Interviewer: The target is an RNA polymerase sigma-70 region 4 domain-containing protein, with this sequence: MTTKDYLNQISYYNKIIDNKLIEITQYKELSYSISAVVNEERVMSSSDPDKTGCGYVRLEQMEESLDKLIDKYIDVKNKIIEQIEQINNEDYYTVLFLRYVRKFTFEKIANETGWCWRQVHRIHAKALQAFEDKYGSEYL

The starting minibinder has this sequence: SEEEIDELLKFLKENPEEALFFDGKIILYRLAKNSSAEVFVKYMKEYQAIKKKFEELMAPYEDDD

Structure prediction before any mutation:
Amino acid sequence: MTTKDYLNQISYYNKIIDNKLIEITQYKELSYSISAVVNEERVMSSSDPDKTGCGYVRLEQMEESLDKLIDKYIDVKNKIIEQIEQINNEDYYTVLFLRYVRKFTFEKIANETGWCWRQVHRIHAKALQAFEDKYGSEYL
Amino acid sequence: SEEEIDELLKFLKENPEEALFFDGKIILYRLAKNSSAEVFVKYMKEYQAIKKKFEELMAPYEDDD
């Protein structure tokens, strides 16, 4: 795993969590739409609890999976932030934090720091090397 | 509560960048997961609309070296 791949884990888990939330939202929307049709047709009796029960088990499994993803994301994010904070160069710390934790584009980093685009890229390359020198044995 | 959810969504509409940093979706999920399915779906769709709009504005500026 490259140093960039390691630092990009925050974005990676963030995207997986988004996709899981979309799945759960779609599943709940279907369930609520089915309930509306049943209520419209006739009495409000719950004559089909076993069909609802099957859907309930799947939703519960999806939510358990999401909870595990959230826990993993928080652990990974906190570890990476702690590692970045231990970099003994303020410029390297700033670029790595803004790029990989705040997910700023290089253009936005330049605006925040007052550096030109070329300098941002230069500092970023040096910051990646410094991070790899200190922590690379953990993930390379 | 729905009041807490409405305040969070208002914050994210006013500060769409924070949707990525503040992890507002995790907070929103935990606040809304005990709500009715209709309420949950409403709030998650509002969040996704905020996020999608921000991502569309930032897409020309995304870069990976």

Designer: All the structures and binding outcomes we discuss are computed predictions, not measurements.

Interviewer: In the first round, is binding impaired by p.Asp23Glu with p.Phe40Gly?

Designer: Yes, predicted binding is severely impaired, so the starting design remains our reference, the best so far. In a binder loop, Glu23 keeps the aspartate's hydrogen bond to target Tyr73 and salt bridge to target Lys77. In binder helix 4, however, Phe40 lies against target Ile24, Thr25 and Lys28, and glycine has no side chain to replace it. That loss is the likelier cause, though the substitutions aren't separated.

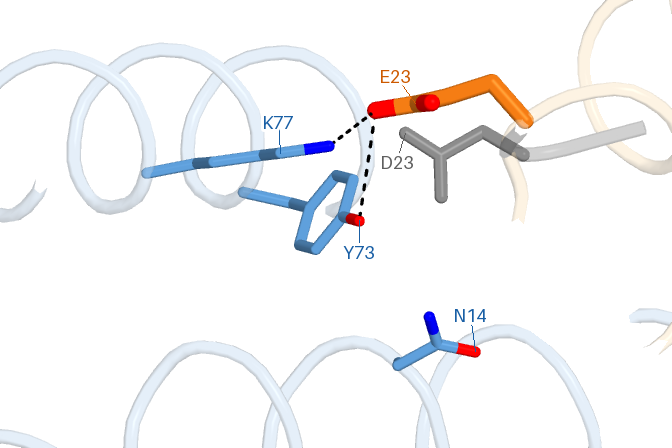
Binder p.Asp23Glu near target Asn14, Tyr73 and Lys77, with the old side chain gray, the new one orange and target residues blue. Dashes in these pictures mark polar contacts in a single prediction; some don't hold up in repeat predictions, and the text doesn't count them.

Interviewer: Should p.Glu4Ala go forward into affinity maturation?

Designer: It's optional; modelled binding seems unaffected. Binder position 4, in helix 1, makes no lasting contact with the target as either glutamate or alanine, which probably explains the indifference. The reference stays.

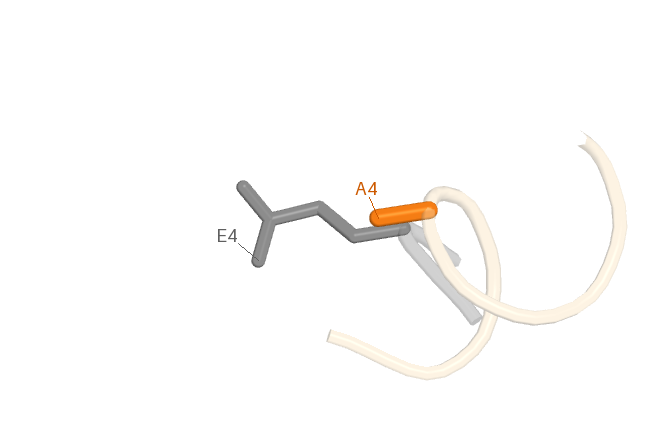
Binder p.Glu4Ala, with no target residue near enough to draw.

Interviewer: Does p.Lys25Gln with p.Phe40Glu compromise recognition of the target?

Designer: Yes, predicted recognition is compromised. Lys25, in binder helix 3, hydrogen-bonds to target Asn14, pairs with target Asp18 and lies along target Ile17 and Leu21; glutamine keeps only the leucine contact. Binder Glu40 forms a salt bridge with target Lys28, but gives up the ring's other packing and brings a negative charge near target Glu63. Either substitution could be responsible, and neither is kept.

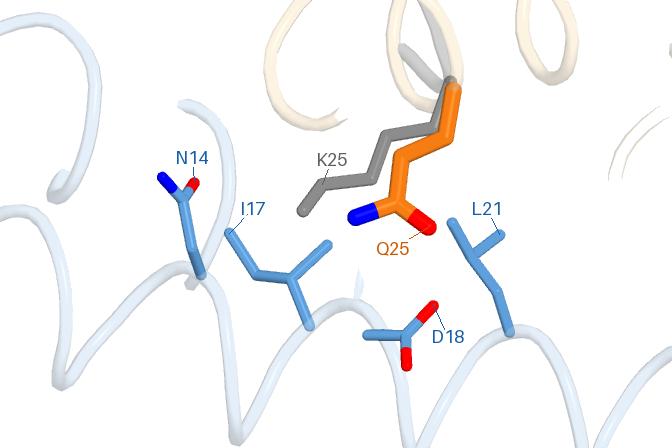
Binder p.Lys25Gln beside target Asn14, Ile17, Asp18 and Leu21.

Interviewer: Does p.Tyr29Leu weaken binding?

Designer: Yes, it's predicted to. From binder helix 3, Tyr29 spans a hydrophobic patch of target Leu21, Leu66 and Ile70. Leucine no longer reaches Ile70, and binder Phe40 also loses touch with target Thr25. Being hydrophobic apparently isn't enough here; the patch seems to suit the reach of the aromatic side chain.

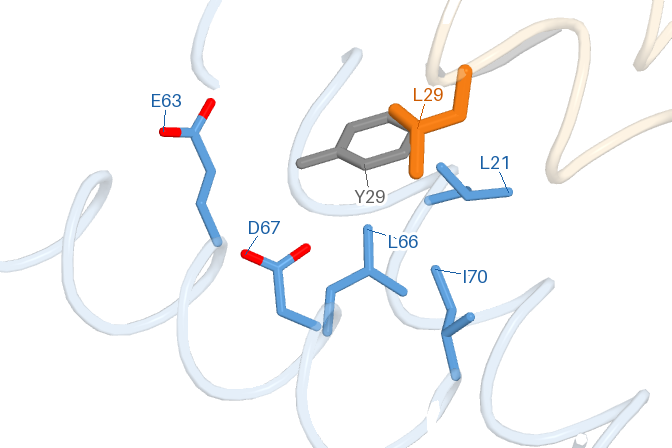
Binder p.Tyr29Leu among target Leu21, Glu63, Leu66, Asp67 and Ile70.

Interviewer: Would p.Phe40Asp with p.Gln48Met be a step backward for this binder?

Designer: Yes, computed binding worsens greatly. Binder Asp40 pairs with target Lys28 but leaves target Ile24 and Thr25 without the ring's packing. Farther along helix 4, binder Met48 touches target Leu21, Ile22 and Thr25, where glutamine meets only Ile22. I suspect that losing the phenylalanine outweighs anything methionine offers.

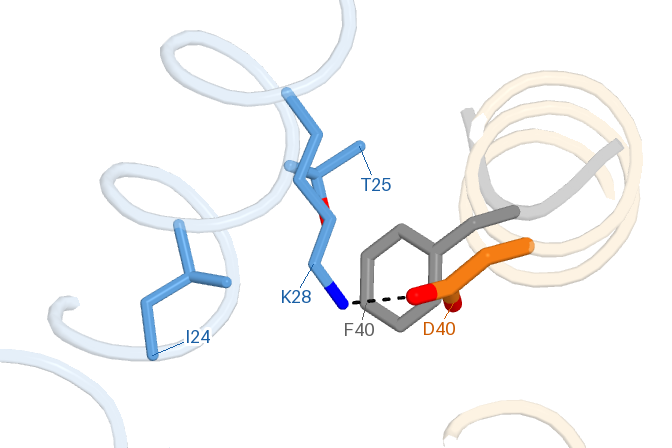
Binder p.Phe40Asp facing target Ile24, Thr25 and Lys28.

Interviewer: Is binding impaired by p.Ala37Lys?

Designer: No, it's preserved in the prediction. Ala37, in binder helix 4, only grazes target Lys28, while the longer lysine rests against target Lys28 and Ser31. The added contact brings no evident advantage, so the starting design is still the reference.

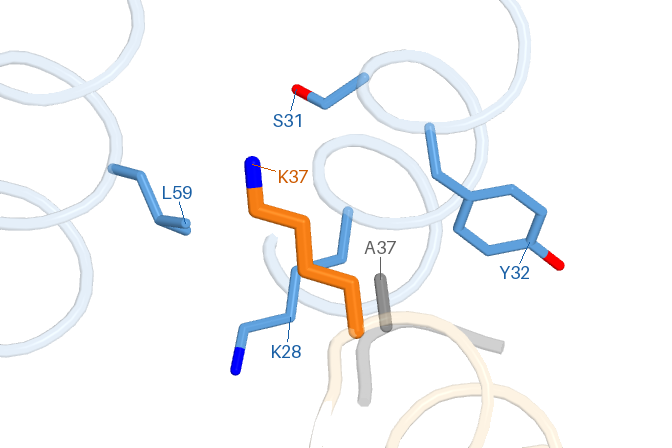
Binder p.Ala37Lys near target Lys28, Ser31, Tyr32 and Leu59.

Interviewer: Should p.Glu38Trp with p.Phe40Val go into affinity maturation?

Designer: No; the pair seems to undermine predicted binding badly. In the reference, binder Glu38 in helix 4 leans on target Tyr32, and binder Phe40 covers target Ile24, Thr25 and Lys28. The variant can't be placed reliably on the target, so there are no new contacts to explain the result.

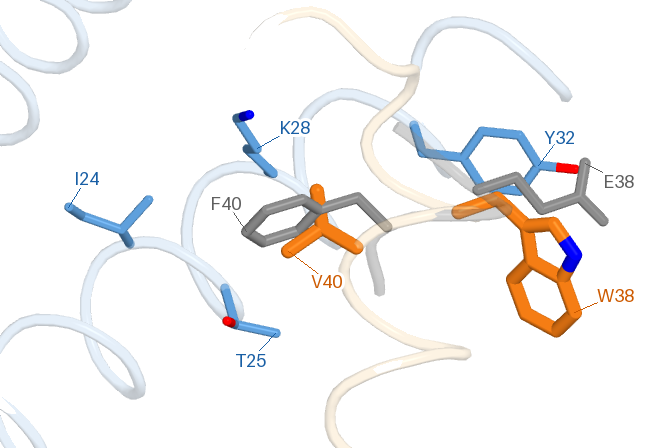
Binder p.Phe40Val and p.Glu38Trp with target Ile24, Thr25, Lys28 and Tyr32.

Interviewer: Does p.Glu18Tyr with p.Asp23Ala compromise recognition?

Designer: Yes, modelled recognition is heavily compromised. Glu18, in binder helix 2, forms a salt bridge with target Arg102, while binder Asp23 engages target Tyr73 and Lys77. Removing both negative charges plausibly costs those pairings, but the variant's binding position is too uncertain to confirm that or divide the blame.

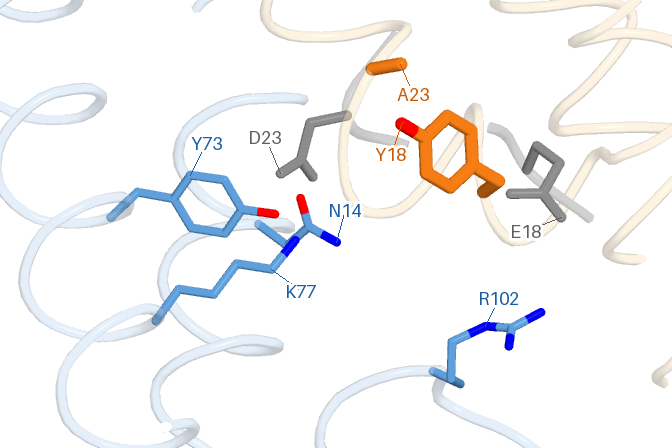
Binder p.Asp23Ala and p.Glu18Tyr with target Asn14, Tyr73, Lys77 and Arg102.

Interviewer: Does p.Tyr29Ile with p.Glu62His weaken binding?

Designer: Yes, according to the prediction. Binder Ile29 retains target Leu21 and Ile70 but misses Leu66. At the end of binder helix 4, Glu62 only brushes target Thr105, and histidine finds no stable partner. Position 29 is the stronger suspect, since isoleucine, like leucine, covers only part of the tyrosine's patch.

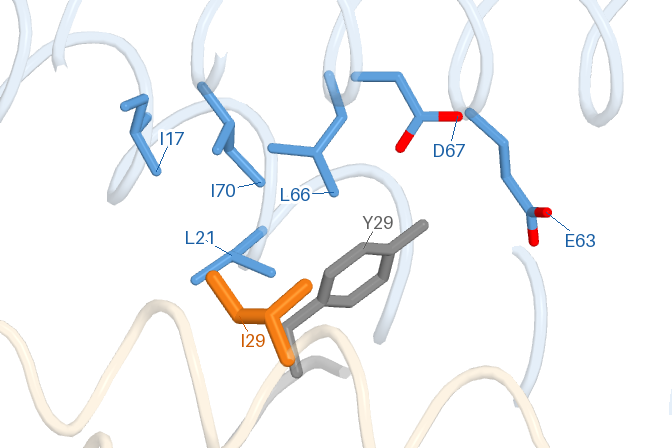
Binder p.Tyr29Ile with target residues including Leu21, Leu66 and Ile70.

Interviewer: Would p.Glu38Lys with p.Phe40Ser be a step backward?

Designer: Yes, expected binding worsens. Binder Lys38 rests on target Tyr32 just as glutamate does, whereas the small, polar binder Ser40 scarcely reaches target Lys28. A hydrogen bond appears between binder Tyr29 and target Glu63 but doesn't rescue the design. Again, the missing ring looks the likelier problem.

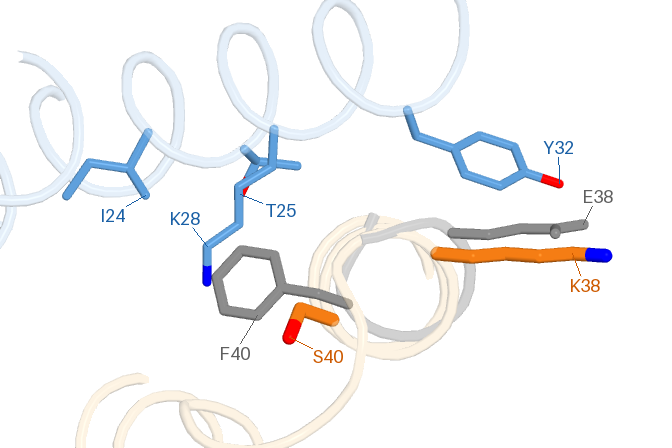
Binder p.Phe40Ser and p.Glu38Lys with target Ile24, Thr25, Lys28 and Tyr32.

Interviewer: Is binding impaired by p.Lys25Tyr with p.Met58Gln?

Designer: No, computed binding is preserved, and the reference stands. Binder Tyr25 hydrogen-bonds to target Asn14 and lies against target Ile17 and Leu21, without lysine's salt bridge to target Asp18. Binder position 58, in helix 4, has no persistent target contact either way. This suggests that the charge at position 25 is dispensable.

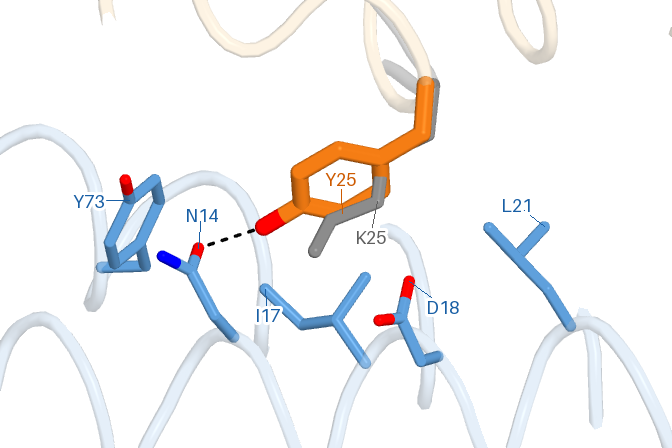
Binder p.Lys25Tyr beside target Asn14, Ile17, Asp18, Leu21 and Tyr73.

Interviewer: Should p.Lys25Pro with p.Glu38Lys go into affinity maturation?

Designer: Yes; the pair seems to boost predicted binding, and both enter the new reference. The contacts don't readily explain why. Binder Pro25 gives up lysine's hydrogen bonds and salt bridge and merely skims target Leu21, while binder Lys38 stays on target Tyr32. Elsewhere, binder Tyr47 gains a hydrogen bond to target Asp18. Proline might steady the beginning of helix 3 by restricting the backbone, but neither substitution can take the credit alone.

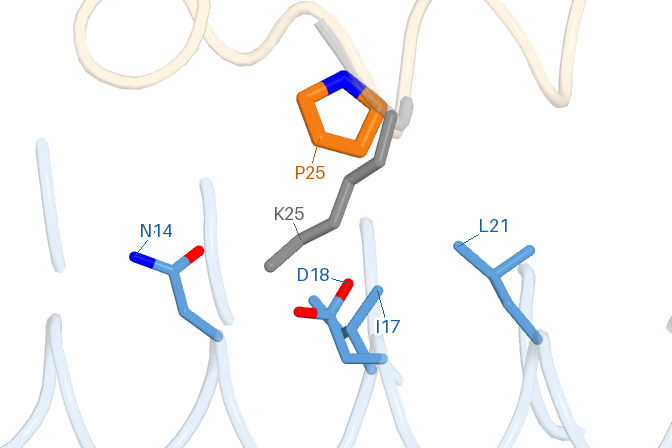
Binder p.Lys25Pro beside target Asn14, Ile17, Asp18 and Leu21.

Interviewer: On that new reference, does p.Glu18Trp compromise recognition?

Designer: Yes, recognition is predicted to suffer. Binder Glu18's salt bridge to target Arg102 gives way to a glancing contact from tryptophan. Binder Glu17 also loses its salt bridge to target Lys108, and binder Tyr47 its hydrogen bond to target Asp18. Bulk seems a poor replacement for negative charge beside this basic part of the target.

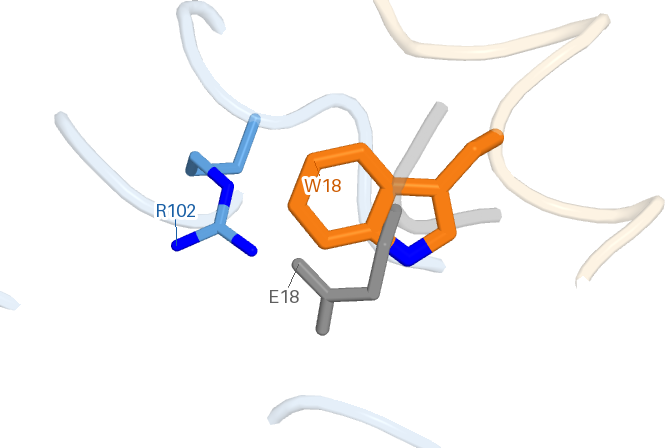
Binder p.Glu18Trp near target Arg102, with the old binder laid onto the new pose.

Interviewer: Does p.Ala37Leu weaken binding?

Designer: No, modelled binding looks unaffected. Binder Ala37 sits against target Lys28 in this reference, and leucine adds contact with target Tyr32. As with lysine, the position seems to accept a larger side chain without rewarding it, so alanine stays.

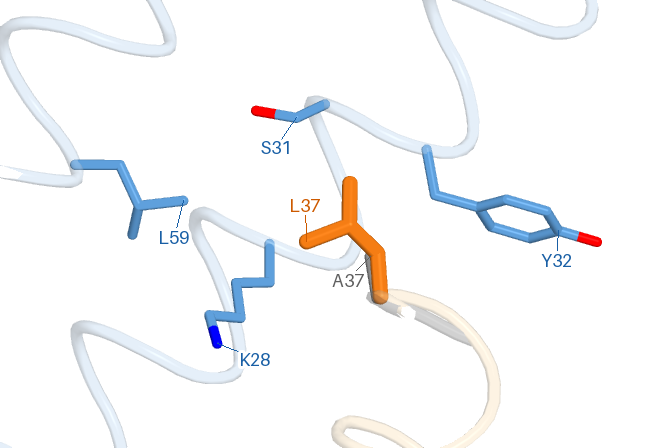
Binder p.Ala37Leu near target Lys28, Ser31, Tyr32 and Leu59.

Interviewer: Would p.Gln48Phe be a step backward?

Designer: No, it's a predicted step forward, and it joins the reference. Binder Gln48 makes only faint contact with target Ile22 and Thr25, whereas phenylalanine settles against both and against target Leu21. A broad nonpolar ring probably covers this largely hydrophobic helix face better than a polar amide does. Methionine reaches the same residues, but any benefit in that round may be hidden by the loss of binder Phe40.

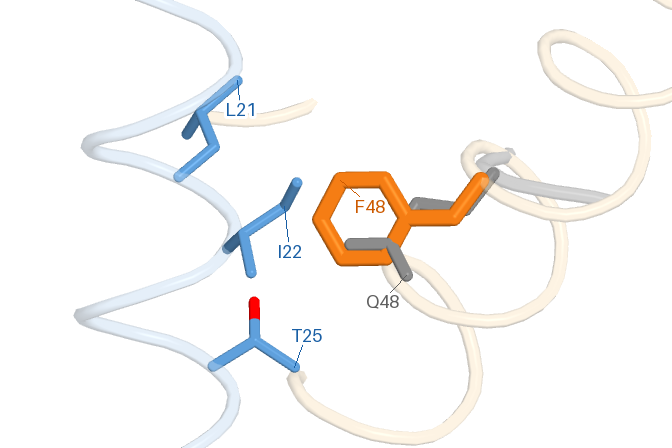
Binder p.Gln48Phe facing target Leu21, Ile22 and Thr25.

Interviewer: Is binding impaired by p.Phe22Pro with p.Asp64Pro?

Designer: Yes, it's impaired in the prediction. Phe22, in binder helix 2, has no regular target partner; proline gains a backbone hydrogen bond to target Asn14 and contact with target Lys103. However, binder Glu17 and Glu18 lose their salt bridges, and binder Phe21 loses its backbone hydrogen bond to target Lys77. Position 64, in the binder's tail, makes no sustained contact before or after. My inference is that Pro22 shifts how helix 2 meets the target.

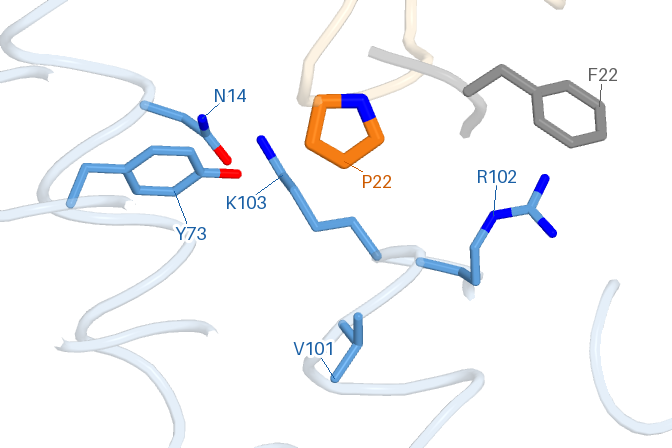
Binder p.Phe22Pro near target Asn14, Tyr73, Val101, Arg102 and Lys103, with the old binder laid onto the new pose.

Interviewer: Should p.Met44Val go into affinity maturation?

Designer: No; it seems to undermine computed binding. Met44, in binder helix 4, reaches target Leu21 and Thr25, but the shorter, branched valine reaches only Thr25. Nearby, binder Tyr47 lets go of target Asp18, and binder Phe48 trades target Thr25 for Asp18. Methionine's length probably helps seat this whole stretch of helix.

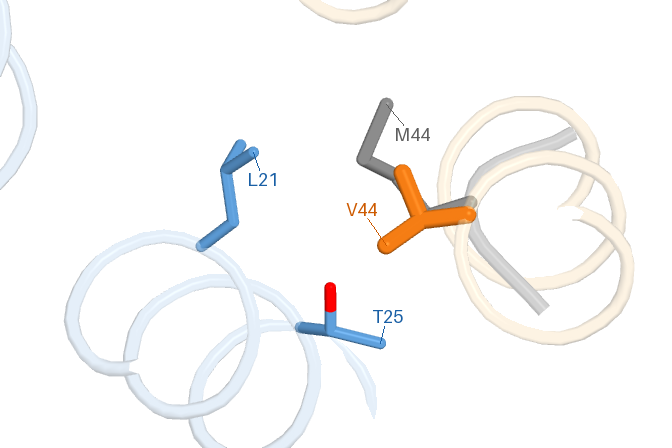
Binder p.Met44Val facing target Leu21 and Thr25.

Interviewer: Does p.Asp64Pro alone compromise recognition?

Designer: No, predicted recognition is unaffected, and the reference is unchanged. Binder Asp64 has no firm target contact, and proline only brushes target Arg99. That points to p.Phe22Pro as the damaging half of the earlier pair.

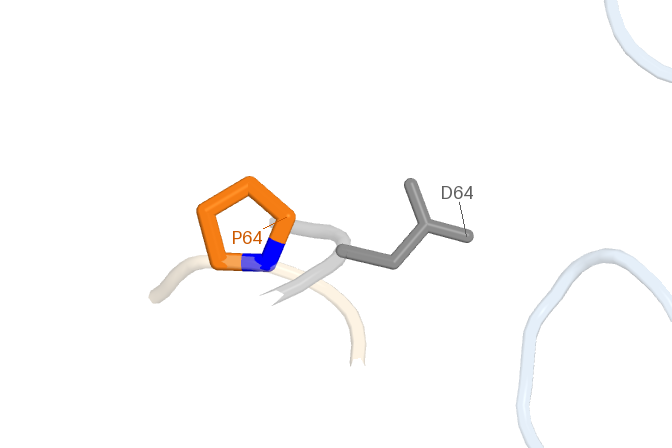
Binder p.Asp64Pro, with the old binder laid onto the new pose and no target residue near enough to draw.

Interviewer: Which design comes out best overall?

Designer: The one carrying p.Lys25Pro, p.Glu38Lys and p.Gln48Phe. It is predicted to be far better than the start, with a confidently modelled interface. Its sequence is: SEEEIDELLKFLKENPEEALFFDGPIILYRLAKNSSAKVFVKYMKEYFAIKKKFEELMAPYEDDD

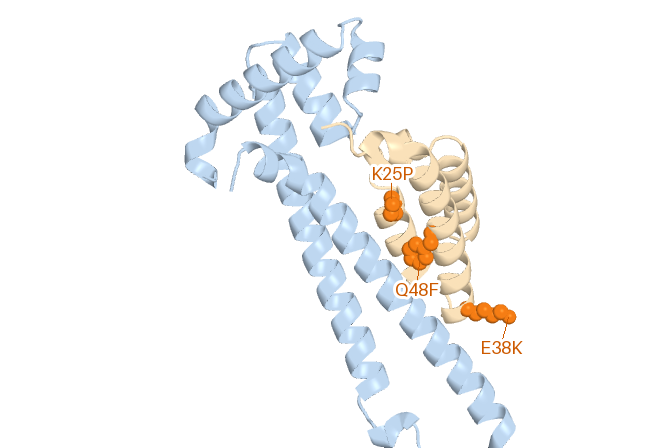
The whole final complex, with the target pale blue, the binder pale orange and side chains that differ from the start as orange spheres.

Interviewer: What does this target want from a binder?

Designer: The predictions favor large nonpolar side chains along binder helix 4, where Phe40, Met44 and Phe48 cover the target helix from Leu21 to Lys28. Binder Tyr29 spans target Leu21, Leu66 and Ile70, with binder Ile26 alongside on target Ile70 and Tyr73.

Around that packing, they favor complementary charges: binder Glu17, Glu18 and Asp23 face target Lys108, Arg102 and Lys77, while binder Lys33, Lys45 and Lys51 face target Asp67, Glu29 and Asp18. Of these, only Glu18 is tested alone. Binder Pro25 and Lys38 are favored as a pair, and binder positions 4, 37 and 64 tolerate the substitutions tried.

On the binder, the predictions argue against shortening Tyr29 or Met44, trading Glu18 for an aromatic residue, or putting proline at position 22. They also argue against replacing Phe40 with something small or charged, since every such design fares worse, although each carries a second substitution.